Side-chain swaps in a nanobody against the ribonuclease VapC

The target, the bacterial ribonuclease VapC: MEHQRVLIDTSILIDHLRKKQKQKTTFFKLAYNFDCVISAVTKFEFAVGTTPRNREFVEKLLASFPVLPFDALCAQTAVEIYHGLKAKNKLISLPDIFIAATALANDLTLYTLNRKDFERIENLKLGSKW

The starting nanobody: QVQLVESGGGLVQAGDSLRLSCAASGRTESIYLMGWFRQAPGKERERVASILLRLDLTDYADSVKGRFTISRDNAKRTLYLQMNTLKPEDTAVYYCAAEDRSSDTYWGQGTQVTVSS

Folding the sequences together gives this model.
Amino acid sequence: MEHQRVLIDTSILIDHLRKKQKQKTTFFKLAYNFDCVISAVTKFEFAVGTTPRNREFVEKLLASFPVLPFDALCAQTAVEIYHGLKAKNKLISLPDIFIAATALANDLTLYTLNRKDFERIENLKLGSKW
Amino acid sequence: QVQLVESGGGLVQAGDSLRLSCAASGRTESIYLMGWFRQAPGKERERVASILLRLDLTDYADSVKGRFTISRDNAKRTLYLQMNTLKPEDTAVYYCAAEDRSSDTYWGQGTQVTVSS
């Protein structure tokens, strides 16, 4: 049986990096039952935080994910999200808009530990914070 | 497609035990993860305990480790939360939750637990 794809954001990866018991992380629960993918923006955000101490773990973890490109459809979707949020005076960071756009453009549920940042985006399916 | 009904809440004194039940009905075959969340007045809903069904792998919030135990009875399609050594800070509405392989989360309507000093 092929598993459904879901998009996970940087907060999910950071949680997995920092917790000692990897079986207790949100990432572990998701990866057991879904095919987890990341956006190009998440690849950047997680990799930028690399230190000499965690480099090997970060590189191996990132290599385990398909990375969705930020293509023209993602950019158009991001413009729509940006304008909708700006009209409500509810802008969030540009990286989060780009992550949400990737999810919407690919019709994927987004999992994040920061659900409140994304809840105001129309039509975005957000997974629960397990 | 999935309905969850909690029961077993109530008013108890600090130090008491209480067992919550969550009866699941409907199309439950695709549920992979179940758990308990709680929400105190003026606070965000927080995860209390979860169980990854195929592995029987449990996880607990730090605030309840050693005091609460999640379990299930597959034959009755029932999830339990055994709450021991209750404290006033455990006062909240407790929600049963289930998530399916389509990333849909189903919630019960909640059961009130009140722990007096």

The site included a helical stretch of the target bearing Phe28, Lys29, Tyr32 and Asn33, along with Tyr111 on a strand and the loop residues Phe34 and Trp130. The binder's CDR2 lay along the helix, while its framework and all three CDRs gathered around Trp130. Numbering is sequential along each chain, not by an antibody scheme. All structures and binding outcomes here were computed, not measured. Each variant was made from the best design so far, called the parent sequence.

The variant with Glu99 to Val and Asp104 to Glu, both in CDR3, was predicted to bind far more weakly than the parent sequence. Glu99 had hydrogen-bonded to target Tyr111 and Trp130, and Asp104 had formed a salt bridge with target Lys125. Valine's side chain cannot hydrogen-bond, which may have mattered, but no reliable pose emerged and neither swap could be singled out.

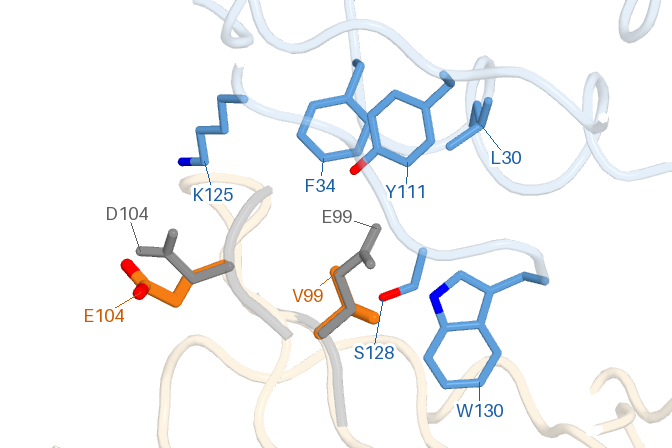
Glu99 to Val and Asp104 to Glu, overlaid on the parent pose, with old side chains gray, new ones orange, and target residues including Tyr111, Lys125 and Trp130 blue. Each close-up shows one of several predicted models, with close polar atoms joined by dashes; the text counts only contacts that most of the models share.

Introduced into CDR3, Ser103 to Ala improved the predicted affinity. Serine had hydrogen-bonded to target Gln4 and Tyr111. Alanine gave up those bonds, stayed against target Thr109 and Tyr111, and added Phe34, suggesting that a methyl group suited these aromatic surroundings better than a hydroxyl. The swap was carried forward.

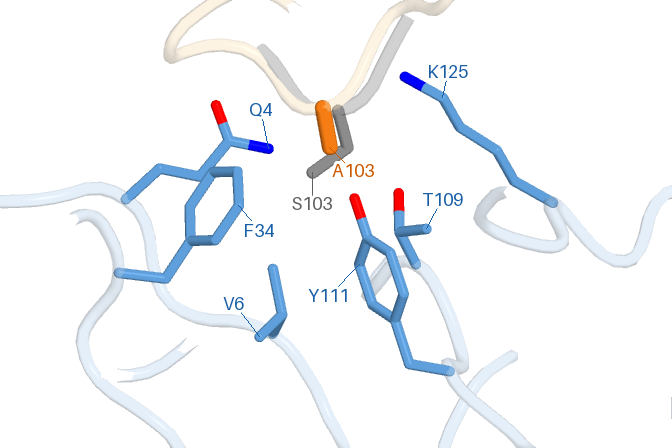
Ser103 to Ala, with target Gln4, Phe34, Thr109 and Tyr111.

When Leu52 to Pro in CDR2 and Asp100 to Lys in CDR3 were introduced, the computed verdict was severe impairment. Leu52 had rested on target Phe28 and Tyr32, whereas Asp100 had only grazed Phe34. The variant could not be placed with confidence. Proline may have distorted CDR2, though the charge reversal could also have contributed.

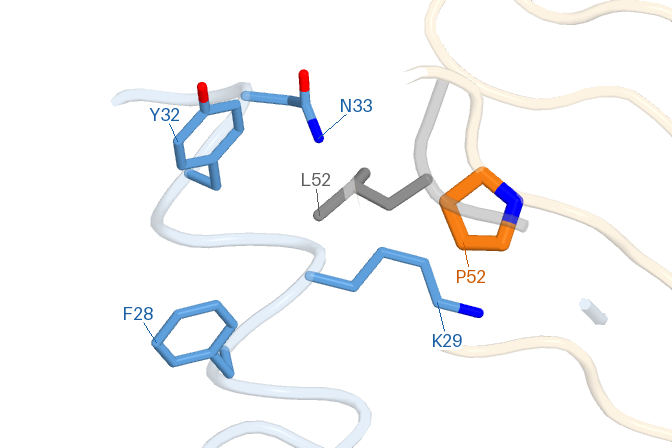
Leu52 to Pro, with target Phe28, Lys29 and Tyr32.

With Tyr32 to Leu in CDR1, the binder's modelled hold loosened greatly. Its tyrosine had lain against target Asn33 and Phe34, and no dependable pose was found with leucine. This position may prefer a side chain with a polar group beside the target's asparagine.

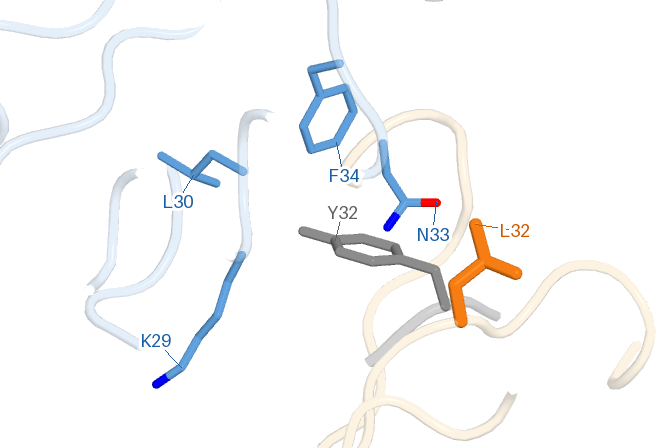
Binder Tyr32 to Leu, overlaid on the parent pose near target Asn33 and Phe34.

The CDR3 variant Asp104 to Asn was expected to bind on par with the parent sequence. The neutral amide lost the salt bridge to target Lys125 and found no lasting partner, so that bridge apparently contributed little. The swap was not kept.

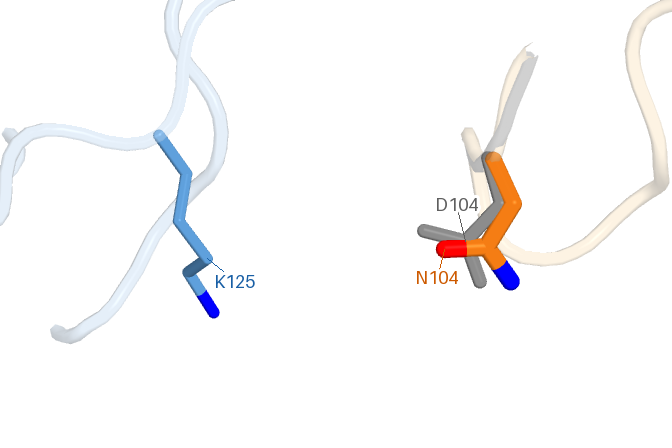
Asp104 to Asn, with target Lys125.

Introduced together, Tyr32 to Thr in CDR1 and Glu99 to Leu in CDR3 gave a better predicted affinity. Thr32 hydrogen-bonded to target Asn33, which the tyrosine had only leaned on. Leu99 traded glutamate's hydrogen bonds to target Tyr111 and Trp130 for nonpolar contact with Phe34 and Trp130, plausibly avoiding the cost of burying a charge among rings.

Elsewhere, binder Phe37 reached target Ser128, binder Leu52 left target Phe28, and binder Ala103 left target Thr109 and Tyr111. The gain could not be assigned to either swap alone, and both joined Ala103 in the parent sequence.

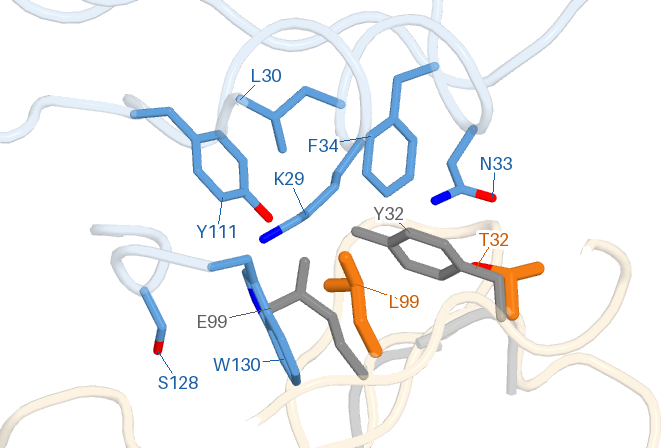
Binder Tyr32 to Thr and Glu99 to Leu, with target Asn33, Phe34, Tyr111 and Trp130.

For Leu33 to Trp in CDR1 with Arg101 to Thr in CDR3, the predicted verdict was a large loss of binding. Leu33 had pressed against target Trp130, while Arg101 had merely brushed target Gln4 and Phe34. A bulky indole may have crowded Trp130, but there was no trustworthy pose to confirm it.

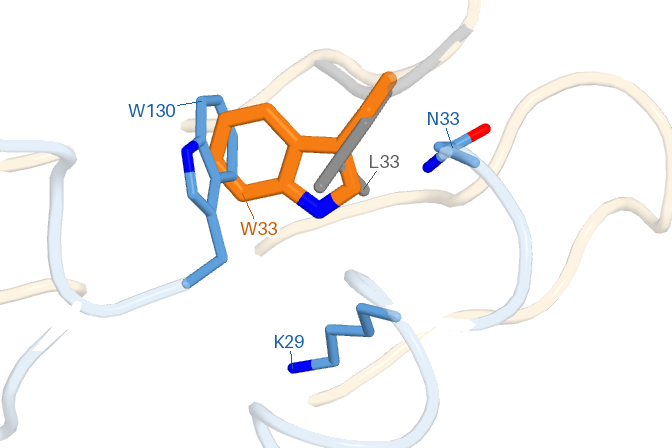
Leu33 to Trp, overlaid on the parent pose near target Lys29, Asn33 and Trp130.

With Leu99 to Phe in CDR3, the computed hold on the target weakened sharply, and the binder had no convincing placement. Leucine had fitted against target Phe34 and Trp130. Since phenylalanine is also hydrophobic, its larger, rigid ring was the likely difficulty.

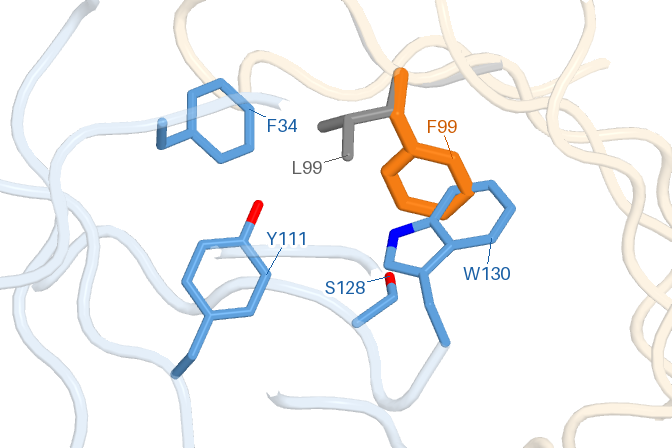
Leu99 to Phe, overlaid on the parent pose near target Phe34, Tyr111 and Trp130.

The variant combining Leu52 to Ile in CDR2 with Leu99 to Thr in CDR3 was predicted to bind much more weakly. Ile52 kept target Tyr32 and added Phe28 and Lys29, Thr99 still met target Phe34 and Trp130, and binder Arg101 gained a backbone hydrogen bond with target Gln4. These contacts did not explain the loss, although threonine may cover aromatic rings less well than leucine.

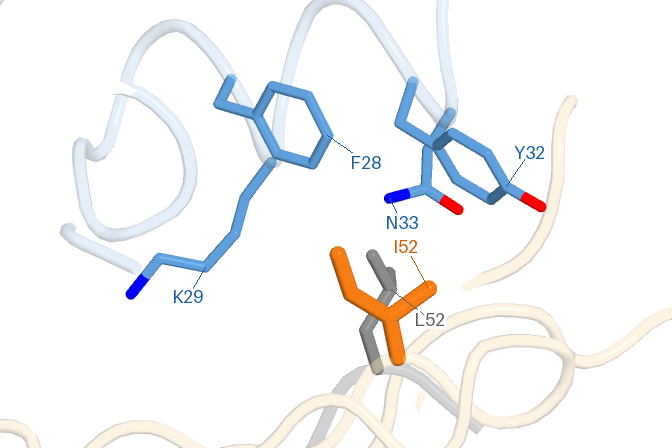
Leu52 to Ile, with target Phe28, Lys29 and Tyr32.

Placed in the binder, Leu55 to Ile in CDR2 and Ala98 to Arg in CDR3 badly compromised the modelled affinity. Leu55 had spanned target Phe28 and Tyr32, but isoleucine reached only Tyr32. Position 98 scarcely met target Trp130 before or after. Binder Ser50 also lost its hydrogen bond to target Lys29, and binder Leu52 its contact with target Tyr32, suggesting that CDR2 sat less snugly on the helix.

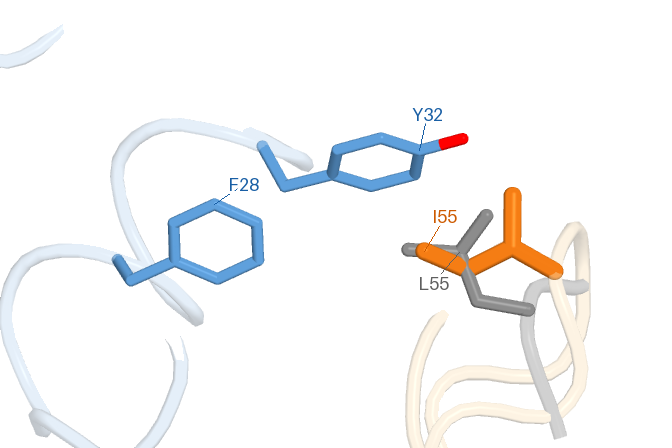
Leu55 to Ile, with target Phe28 and Tyr32.

When Ser102 to Asn was introduced in CDR3, the computed verdict was essentially no change. Both side chains only skimmed target Gln4 and Phe34, as befits the rim of an interface. Binder Thr32 lost its packing against target Asn33 at no evident cost. The parent sequence kept its serine.

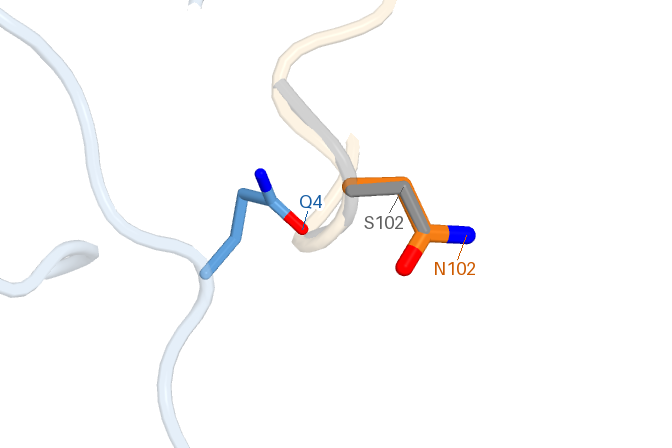
Ser102 to Asn, with target Gln4.

With Leu52 to Tyr in CDR2, the predicted grip became far looser. Leucine had sat against target Tyr32, and the variant yielded no reliable pose. The space beside the helix may have been too tight for a phenol ring.

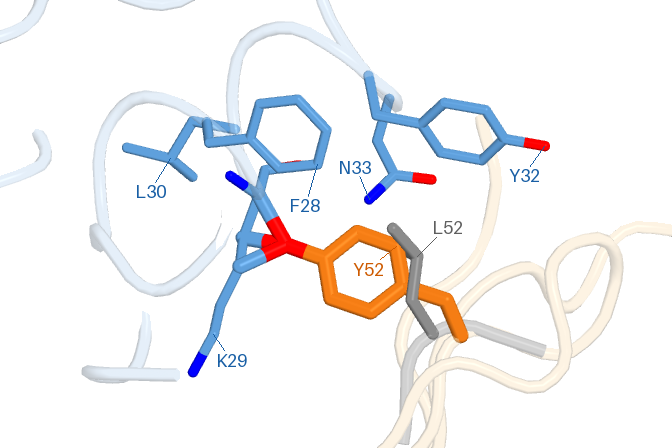
Leu52 to Tyr, with target Phe28, Lys29, Tyr32 and Asn33.

The variant with Leu55 to Tyr in CDR2 and Leu99 to Thr in CDR3 was expected to show far weaker binding. Leu55 had covered target Phe28 and Tyr32, and Leu99 target Phe34 and Trp130. The new arrangement was uncertain, so added bulk at one patch, added polarity at the other, or both could have been responsible.

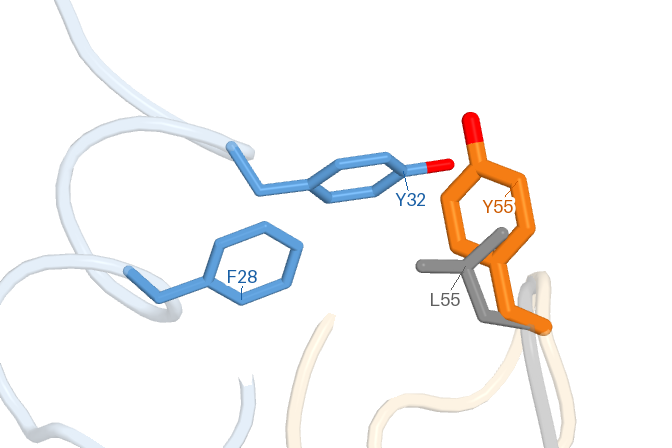
Leu55 to Tyr, overlaid on the parent pose near target Phe28 and Tyr32.

Introduced into CDR2, Ser50 to Arg greatly reduced the predicted affinity and left the pose unresolved. Serine had hydrogen-bonded to target Lys29 while tucked against Trp130. Arginine probably lacked room, and it would have added positive charge near Lys29, which already had binder Arg47 close by.

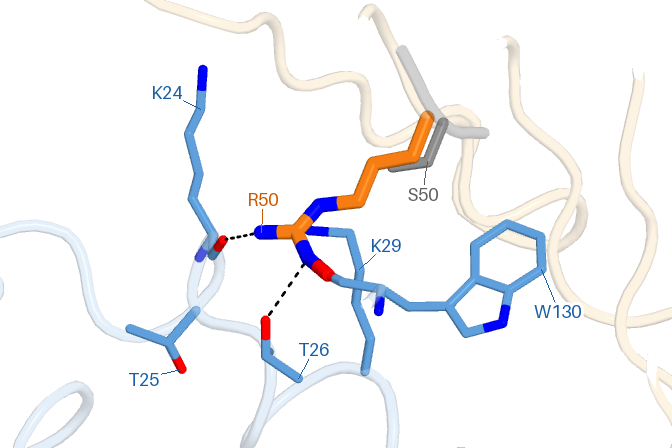
Ser50 to Arg, with target Lys24, Lys29 and Trp130.

When Leu57 to Ala and Asp59 to Tyr were made in CDR2, the modelled verdict was heavy impairment. Leu57 had touched target Gln23, and Asp59 had lain against target Lys24 and Lys29, forming a salt bridge with the latter. No credible pose was obtained. Removing the acid from beside the lysines was a plausible cause, but shortening the leucine could also have hurt.

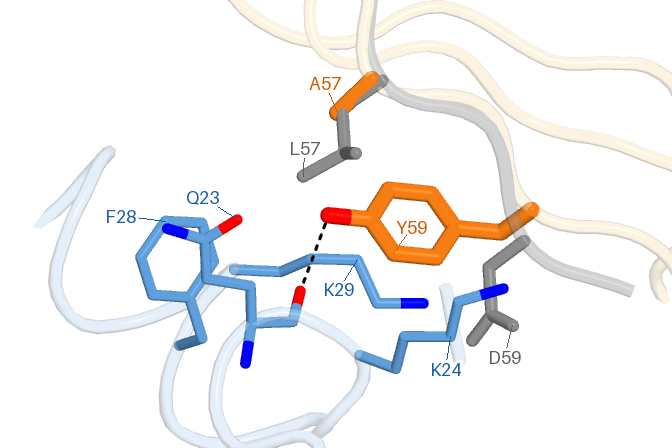
Leu57 to Ala and Asp59 to Tyr, with target Gln23, Lys24, Phe28 and Lys29.

With Leu99 to Tyr and Thr105 to Leu in CDR3, the computed hold slackened drastically. Leu99 had nestled against target Phe34 and Trp130, while Thr105 had hardly reached target Ser128 and Trp130. The new contacts could not be established, but the result echoed that of phenylalanine and again suggested a poor fit for a ring at position 99.

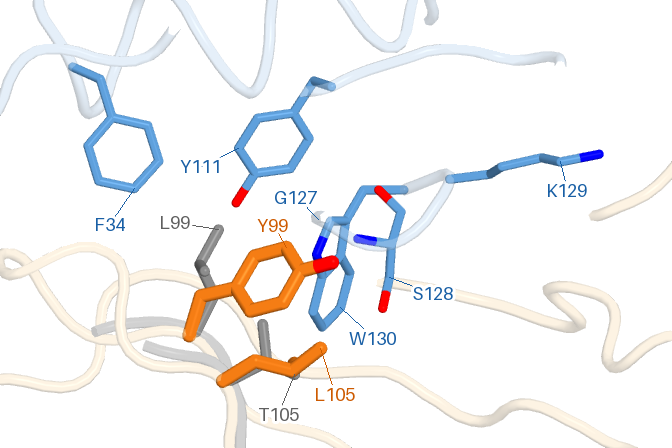
Leu99 to Tyr and Thr105 to Leu, overlaid on the parent pose near target Phe34, Tyr111, Ser128 and Trp130.

The best design overall carried Tyr32 to Thr, Glu99 to Leu and Ser103 to Ala. It was predicted to bind far better than the starting nanobody, with moderate confidence in the modelled interface.

Its sequence: QVQLVESGGGLVQAGDSLRLSCAASGRTESITLMGWFRQAPGKERERVASILLRLDLTDYADSVKGRFTISRDNAKRTLYLQMNTLKPEDTAVYYCAALDRSADTYWGQGTQVTVSS

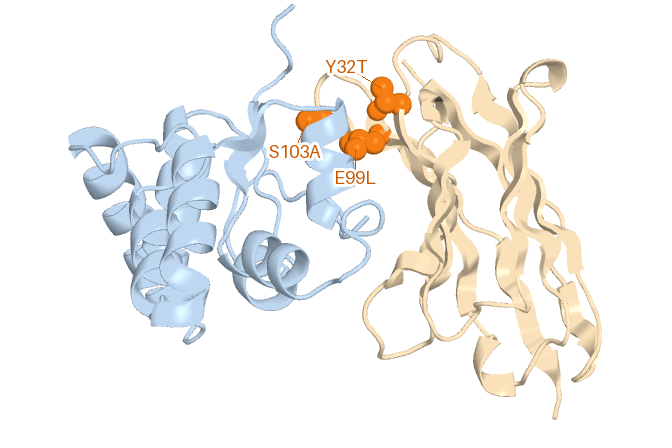
The whole final complex, with the target pale blue, the binder pale orange, and side chains that differ from the start as orange spheres.

Against this target, the predictions favored aliphatic side chains of modest size on its aromatic residues. Target Trp130 was the hub, surrounded by binder Leu33, Ala97 and Leu99 together with Phe37, Arg47 and Ser50. Binder Leu99 and Ala103 covered target Phe34. On the helix, binder Leu52, Arg54 and Leu55 met target Tyr32, with Leu55 also reaching Phe28. Of the retained swaps, only alanine at 103 was shown to help the prediction on its own.

The favored design also matched polar target residues with compact polar partners: binder Thr32 for target Asn33, and binder Ser50 and Asp59 for target Lys29. Framework Glu44 formed an untested salt bridge with target Lys116, whereas binder positions 102 and 104 accepted asparagine with little effect.

The predictions argued most directly against leucine at binder position 32, arginine at 50, tyrosine at 52 and phenylalanine at 99. Paired swaps also cast doubt on large rings at 33 and 55, threonine at 99, and removal of the acid at 59. Overall, they favored close fit over added bulk around the target's rings, and small polar or acidic side chains facing its Lys29.